# Side-chain substitutions in a minibinder against a Coriobacteriia DUF669 protein

The target was a DUF669 domain-containing protein from Coriobacteriia, possibly a single domain of a longer chain.

Target sequence: MADNTELGEALDWDDEVSDEGGFTLLPAGTYPFEVAKVEKEYFEGSNKMAPCPRAAVTLNVLTDTGWVPLVDRLMLNTKTAWRVARFFESLGFEKEPNAEGKMVMRPHWNEIVGRQGWAKIKVRTYAKKDGGEGEANDVDTYLRPAEWPERPEPAQTSIPVHEQPAPAQPAHQSWDM

The site combined a patch of strands, bearing target Pro32, Glu34, Leu62, Trp67, Gln116 and Trp118, with loops that included Thr63 to Gly66, Pro149 and Glu150. A 64-residue minibinder met it through helix 1, helix 3 and the loop preceding helix 3.

Starting binder sequence: QTPREANAQQARFVRRLKRVARREGAARARELKEAYLAELEREGTRNLELIGRYLELIIRRAAQ

Folding the sequences together gives this model.
């Protein structure tokens, strides 16, 4: 723990400060999470993406050292809609046919707090304003229920674990938990 | 108990769980997991299913 101590380290008066605080960096890996909150934001745009709404989703990630908060920002833009759909799938929501029979994901923003899922989390390196390097966690991939690590099911059942609509997934209706 | 204390407790348990899984096997580690989950249940801890799934993943990875 090169830069994280229980007593903290004294700062000099000239030191820059960050509101990141007691930041915990997670090793890259697959972690369960619970959605702690979702907040509506607006992205003002950049040279790579038009202005758009975005969802700031705070995940409480369960780790070896306990619960760690992580914010993932989901851009509400046609280029990134697939990621929003994957996020809802990771919480157990299913796509449904629209009037034309195409499978689509309806928004569930008011139903996600307290829902649980699994995600692959990565470490991203970025350049600090002072020329050094920083590291942060990002969500790499939200996992569909069929991709979740094996459930703690003790039975040696031969039941296929692939997701089926409702009945093939007796334990997969977890979005109400 | 504070969130910091709860995290420290879990970190200590997870280290022990990994050690037991490696040296004594998955079945012994699962006995520890179940005892820990029972204690968390008595303390009113939420999310026992999620914690149980995570601990099981830890056991399987450590025992391989």
């Amino acid at each position: 723990m090169a830069d994280n101590t229980e007593l903290g380290e004294a700062l000099d008066w000239d030191d820059e400060v960050s509101d990141e605080g007691g930041f915990t960096l997670l090793p890259a890996g697959t972690y369960p999470f619970e959605v702690a909150k979702v907040e509506k934001e607006y992205f003002e745009g950049s040279n790579k993406m038009a202005p758009c709404p975005r969802a700031a989703v705070t995940l409480n990630v369960l780790t070896d050292t306990g619960w760690v908060p992580l914010v993932d920002r989901l851009m509400l833009n046609t280029k990134t809609a697939w990621r929003v759909a994957r996020f809802f799938e990771s919480l157990g929501f299913e796509k449904e046919p629209n009037a034309e029979g195409k499978m689509v994901m309806r928004p569930h923003w008011n139903e996600i707090v307290g829902r649980q899922g699994w995600a692959k989390i990565k470490v991203r390196t970025y350049a600090k304003k002072d020329g050094g390097e920083g590291e942060a966690n990002d969500v790499d991939t939200y996992l569909r229920p069929a991709e979740w690590p094996e459930r703690p099911e003790p039975a040696q059942t031969s039941i296929p674990v692939h997701e089926q609509p409702a009945p093939a997934q007796p334990a997969h209706q977890s979005w109400d938990m | 108990q504070t969130p910091r204390e709860a995290n420290a407790q879990q970190a200590r348990f997870v280290r022990r769980l990994k050690r037991v899984a490696r040296r004594e096997g998955a079945a012994r580690a699962r006995e520890l997991k179940e005892a820990y989950l029972a204690e968390l249940e008595r303390e009113g801890t939420r999310n026992l299913e999620l914690i149980g799934r995570y601990l099981e993943l830890i056991i399987r990875r450590a025992a391989q």

All structures and binding changes described here were computed from predicted interfaces, and none was measured. Each design was built on, and compared with, the best sequence so far, termed the parent sequence. Substitutions always refer to the binder.

## Contacts across the starting interface

Predicted affinity after L57V stood about level with that of the parent sequence, which was retained. Leu57, in helix 3, lay against target Trp118 and Pro149, and valine reached both. Although binder Arg53 lost touch with target Trp148, the smaller hydrophobic side chain apparently sufficed.

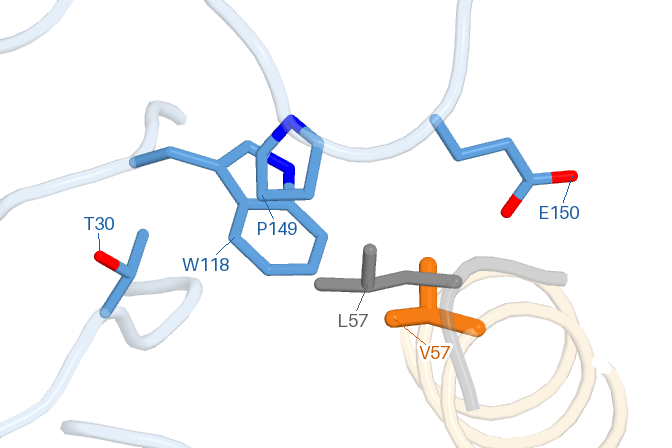
L57V beside target Trp118 and Pro149, with the old side chain in gray, the new one in orange and target residues in blue. Throughout, dashed lines are the polar contacts of just the one model drawn; only those that persist from model to model count as bonds in the text.

The binder was next altered by Q10S, and its predicted grip loosened greatly. Gln10, in helix 1, had formed a hydrogen bond to the backbone of target Thr63. Serine may have been too short to reach this loop, but the design could not be placed reliably on the target, leaving the explanation uncertain.

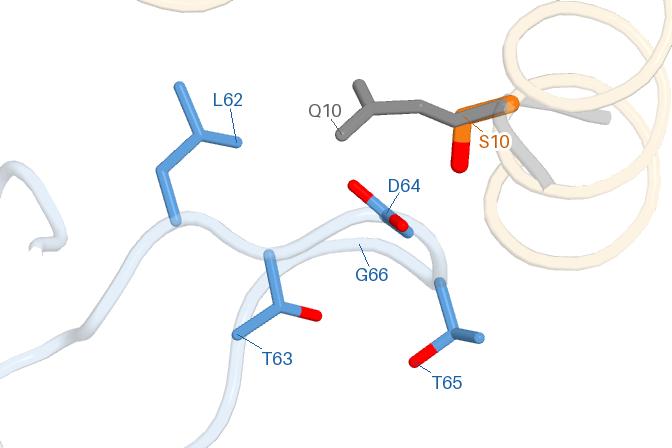
Q10S, laid onto the earlier pose, near target Leu62 to Gly66.

The modelled interaction of the N47S design gained strength over the parent sequence. In the binder loop, Asn47 had hydrogen-bonded to target Glu34 and Gln116 while resting on Trp67. Serine gave up the Gln116 bond but kept the others. The binder also shifted, taking its Arg53 away from the similarly charged target Arg151, which may have relieved repulsion. N47S was carried forward.

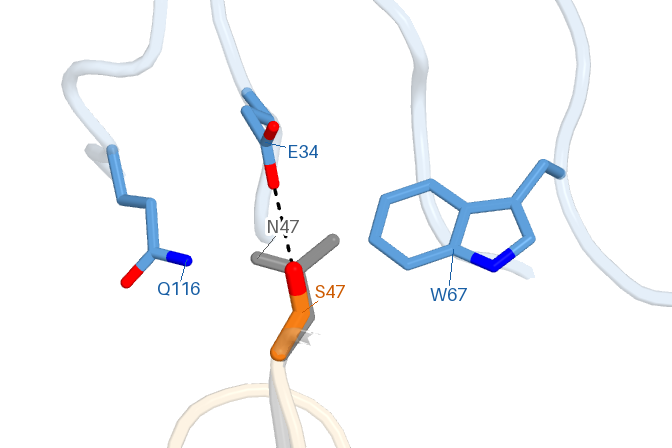
N47S with target Glu34, Trp67 and Gln116, the old binder laid onto the new pose.

Incorporating Q10H boosted predicted affinity greatly. Histidine preserved the hydrogen bond to the backbone of target Thr63 and added packing against Leu62 and Gly66. The pose moved and binder Asn7 left target Thr65, but the flat ring seemed to cover a surface that glutamine had left unused. This design became the parent sequence.

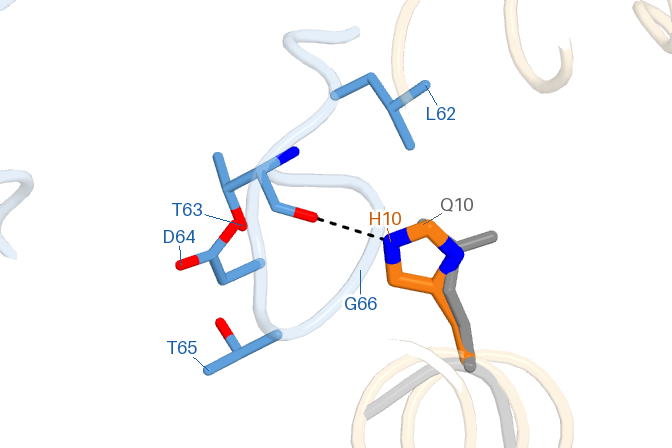
Q10H against target Leu62 to Gly66, the old binder laid onto the new pose.

## Helix 1 and helix 3 around the Thr63 to Gly66 loop

A11L left the computed hold on the target far looser. Ala11, in helix 1, sat against target Thr65, as did the leucine, but the binder was displaced. A new hydrogen bond from binder Ser47 to target Gln116 did not compensate. There was probably little room for a large side chain so close to the loop.

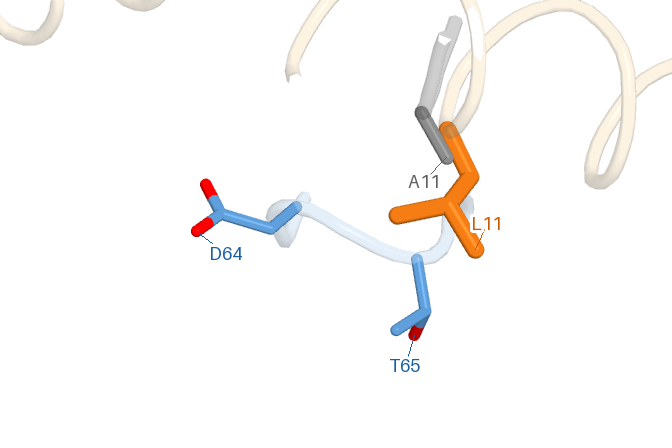
A11L beside target Asp64 and Thr65.

With A11E+E49D+I51G, predicted binding went down sharply. Glu11 still met target Thr65, but placed a larger, acidic group near Asp64. In helix 3, Glu49 had only grazed target Val161, whereas Asp49 formed a salt bridge with Arg151. Gly51 lost the packing of isoleucine on target Trp67, and binder Ser47 lost its bond to Glu34. Crowding at position 11 and a helix-destabilizing glycine were both plausible causes, but could not be separated.

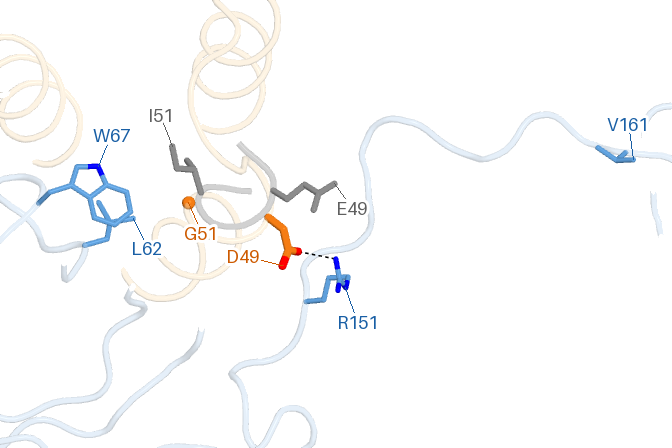
E49D and I51G with target Leu62, Trp67, Arg151 and Val161.

Predicted affinity after N7M stood far below that of the parent sequence. Asn7, in helix 1, had rested on target Gly66 and hydrogen-bonded to the backbone of Trp67. No dependable pose emerged for the methionine design, suggesting that the short amide helped to locate the helix.

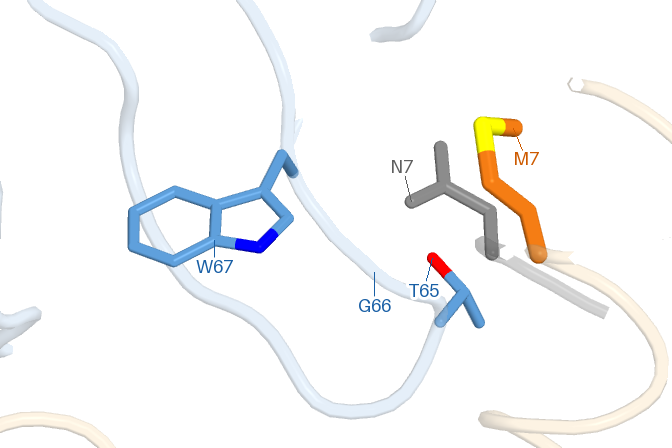
N7M, laid onto the earlier pose, near target Thr65, Gly66 and Trp67.

Y54K, in helix 3, loosened the modelled grip. Tyr54 had packed against target Pro32, Leu62 and Thr63 and hydrogen-bonded to both the backbone and side chain of Asp64. Lysine kept those packing partners and made a salt bridge with Asp64 instead, while binder Ile51 lost contact with target Trp67. A flexible, charged chain presumably filled this largely nonpolar site less well than a ring.

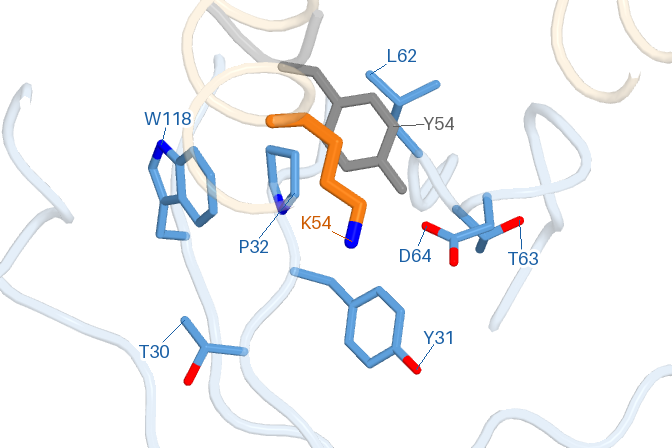
Y54K among target Pro32, Leu62, Thr63, Asp64 and Trp118.

The H10F design made an interaction predicted to be stronger than that of the parent sequence. Phenylalanine could not form the histidine's hydrogen bond to target Thr63, but it kept the packing on Leu62 and Gly66 and extended it to Asp64. Coverage by a ring therefore appeared to matter more here than the polar bond. H10F was carried forward.

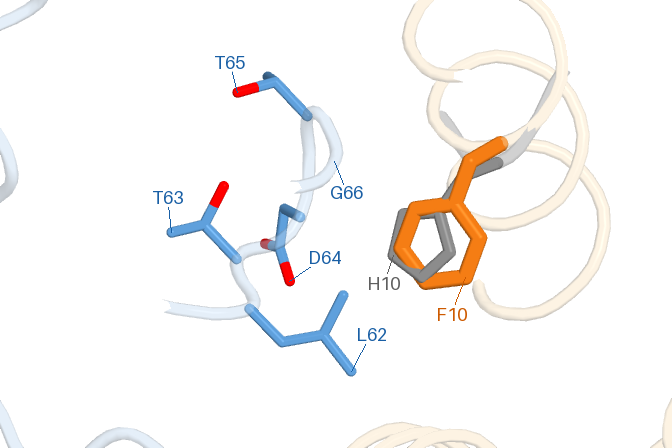
H10F against target Leu62 to Gly66.

## Helix 3 and its preceding loop on the strands

Incorporating E49D+Y54F+E56D boosted computed affinity. Glu49 had lacked a stable partner, whereas Asp49 hydrogen-bonded to target Gln116. Phe54 stayed on target Pro32, Leu62 and Thr63 and exchanged the tyrosine's hydrogen bonds to Asp64 for packing. Glu56 had only brushed target Glu150, and Asp56 made no lasting contact. Binder Arg53 gained a bond to target Gln116 and took over the Glu150 salt bridge from binder Arg60. No substitution could be credited alone, and all three entered the parent sequence.

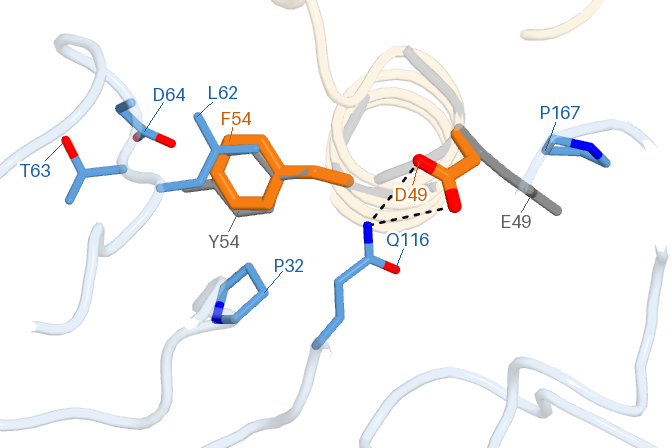
Y54F and E49D with target Pro32, Leu62, Thr63, Asp64 and Gln116, the old binder laid onto the new pose.

L57Q left the predicted hold looser. Glutamine still touched target Trp118 but, unlike leucine, missed Pro149. The binder shifted, and its Asp49 and Arg53 both lost their bonds to target Gln116. Since valine had been tolerated earlier, polarity was the likelier problem at this hydrophobic patch.

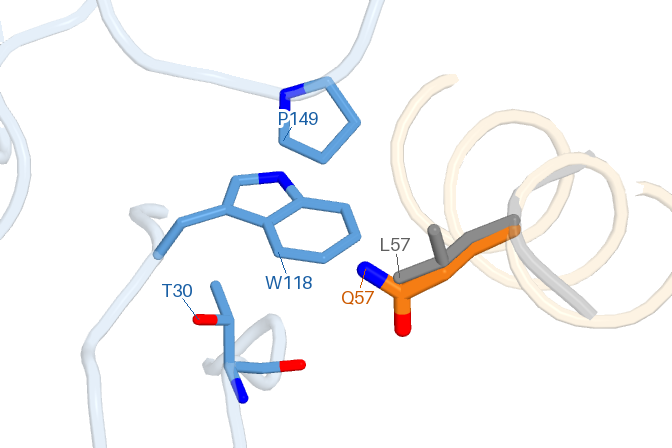
L57Q beside target Trp118 and Pro149, the old binder laid onto the new pose.

With R4N+D49Y+L50E, computed binding went down steeply. Asn4, in helix 1, lost the arginine's contact with target Glu6. Tyr49 gave up the bond to target Gln116 and only skimmed Arg151 and His162. Leu50 had lain on target Pro32, Trp67 and Gln116; glutamate kept only Gln116 and added a hydrogen bond to Trp118. The pose changed, and binder Arg53 lost its salt bridge. Placing a charge on this nonpolar surface was probably costly, although its share of the loss was unknown.

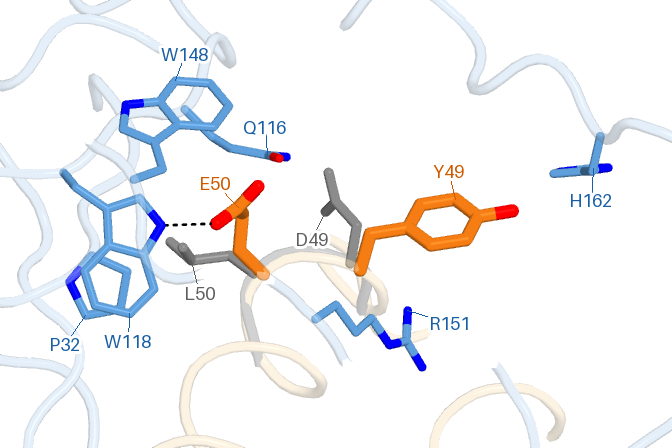
L50E and D49Y with target Pro32, Gln116, Trp118, Arg151 and His162, the old binder laid onto the new pose.

Predicted affinity after the reversion S47N stood below that of the parent sequence. Asparagine kept the bond to target Glu34 and regained the one to Gln116, but lost the serine's packing on Trp67. As the binder moved, its Asp49 and Arg53 let go of Gln116. An extra hydrogen bond at one position thus seemed to come at the expense of its neighbours.

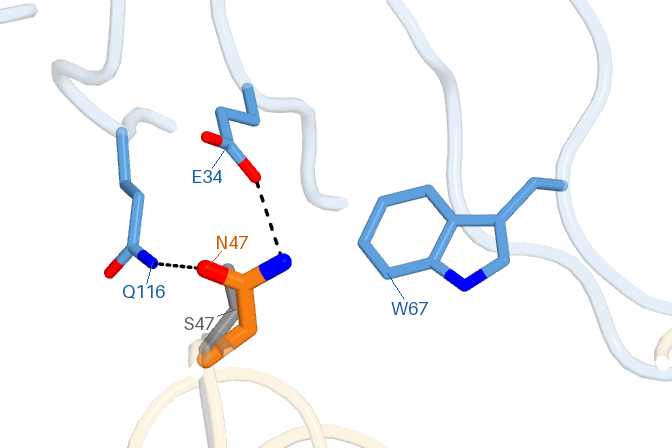
S47N with target Glu34, Trp67 and Gln116, the old binder laid onto the new pose.

The binder was then altered by L50V, which loosened its predicted grip. Valine retained target Pro32 and Gln116 but fell short of Trp67. In the shifted pose, binder Asp49 and Arg53 lost their bonds to Gln116, and Arg53 left its salt bridge with target Glu150 and approached the positive Arg151. The full reach of leucine appeared to help seat helix 3.

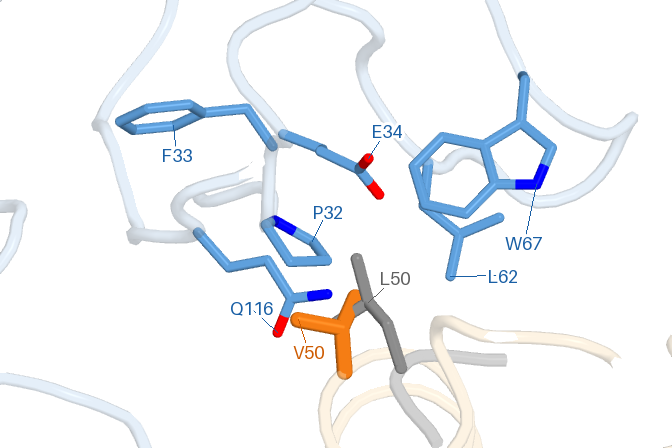
L50V among target Pro32, Leu62, Trp67 and Gln116.

## Polar positions around the hydrophobic centre

The modelled interaction of the R4K+N7M+F54Y design lost much of its strength against the parent sequence. Lys4 did not maintain the contact with target Glu6. Met7 lost the packing on target Gly66 and the bond to the Trp67 backbone. Tyr54 recovered its hydrogen bonds to target Asp64, while binder Arg53 lost its salt bridge. N7M was the main suspect, having been very unfavorable alone, although the others may have contributed.

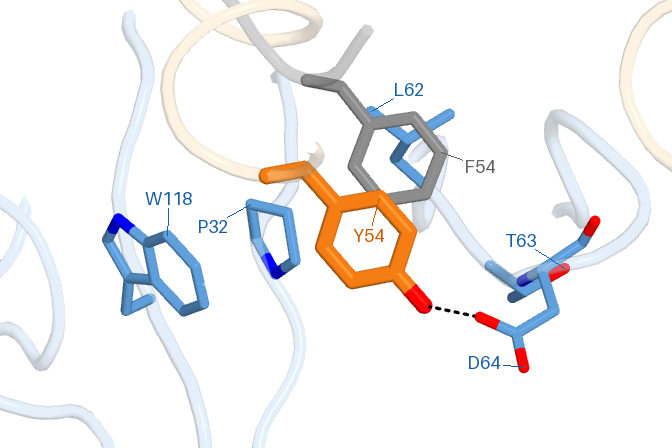
F54Y among target Pro32, Leu62, Thr63, Asp64 and Trp118.

Incorporating R53S did not appreciably alter predicted affinity, and the parent sequence was retained. Serine, in helix 3, still touched target Glu150 but lost the arginine's salt bridge to it and the hydrogen bond to Gln116. New packing of binder Leu50 on target Phe33, and of binder Ile51 on target Leu62, may have compensated. Alternatively, those polar contacts were worth little, so their loss in other designs need not have been a cause of the outcome.

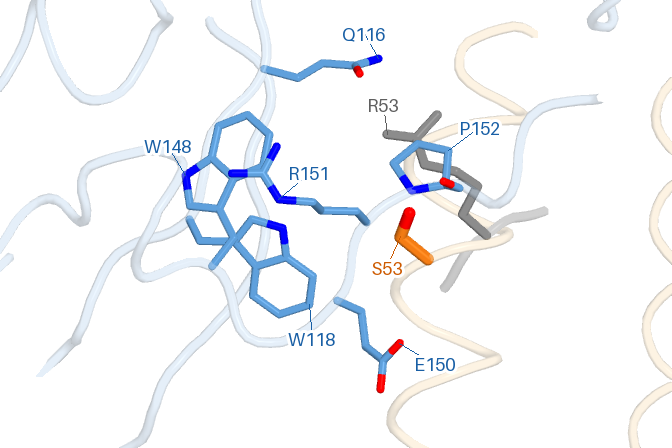
R53S near target Gln116, Trp118, Glu150 and Arg151.

S47M left the computed hold looser. Methionine packed on target Glu34, Trp67 and Gln116 but could not replace the serine's hydrogen bond to Glu34. The binder shifted, separating its Leu50 from target Trp67, its Asp49 from Gln116 and its Phe10 from Asp64. Together with the asparagine results, this suggested that the loop position suited a small polar residue.

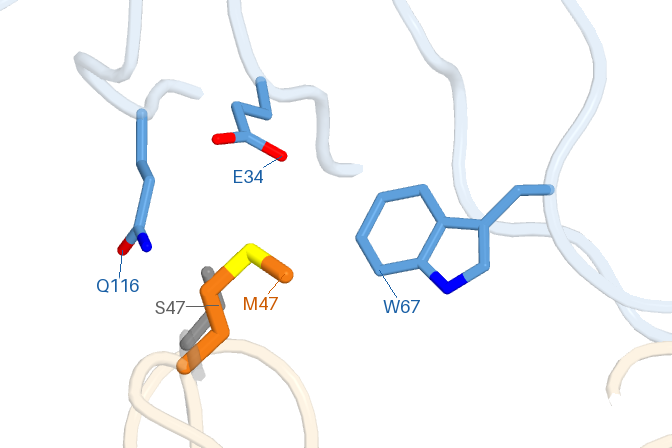
S47M with target Glu34, Trp67 and Gln116, the old binder laid onto the new pose.

With N7V, predicted binding went down sharply. Valine made only glancing contact with target Thr65, losing both the packing on Gly66 and the bond to the Trp67 backbone. Like methionine, it lacked an amide to pair with that backbone, which probably explained why both hydrophobic replacements fared poorly.

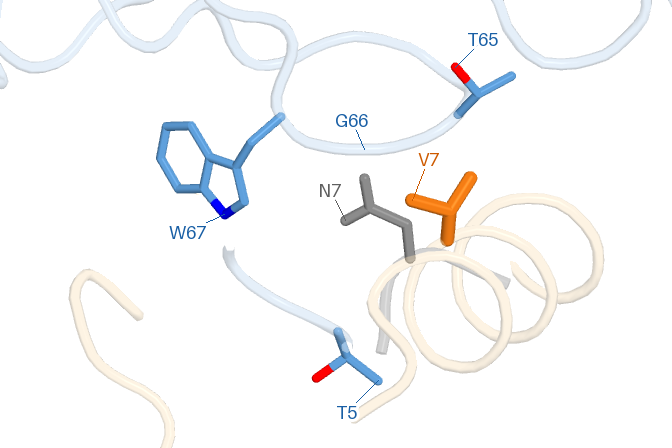
N7V near target Thr65, Gly66 and Trp67.

## The resulting interface

The best design carried Q10F+N47S+E49D+Y54F+E56D relative to the start. It was predicted to bind far better than the starting sequence, and its interface was modelled with confidence.

Final binder sequence: QTPREANAQFARFVRRLKRVARREGAARARELKEAYLAELEREGTRSLDLIGRFLDLIIRRAAQ

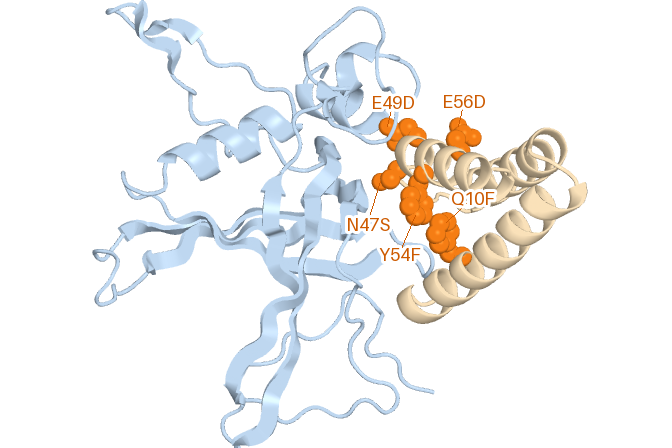
The final complex, with the target in pale blue, the binder in pale orange and side chains that differ from the start as orange spheres.

On helix 1, the predictions favored asparagine at position 7 for the target's Trp67 backbone, an aromatic ring at position 10 over Leu62 and Gly66, and a small alanine at position 11 against Thr65. In the loop, they favored serine at position 47, beside target Glu34 and Trp67. On helix 3, they favored leucine at position 50 across target Pro32 and Trp67, an aromatic residue at position 54 against Pro32 and Leu62, and leucine or valine at position 57 on Trp118 and Pro149.

Binder Asp49 and Phe54 were favored only as part of a combined change, and Arg53 appeared replaceable. The salt bridges from binder Lys18 to target Asp64 and from binder Arg46 to target Glu34 were present at both start and finish but were not tested. The predictions argued against hydrophobic residues at position 7, serine at 10, bulk at 11 or 47, a shorter side chain at 50, and charged or polar replacements at the hydrophobic contacts of helix 3.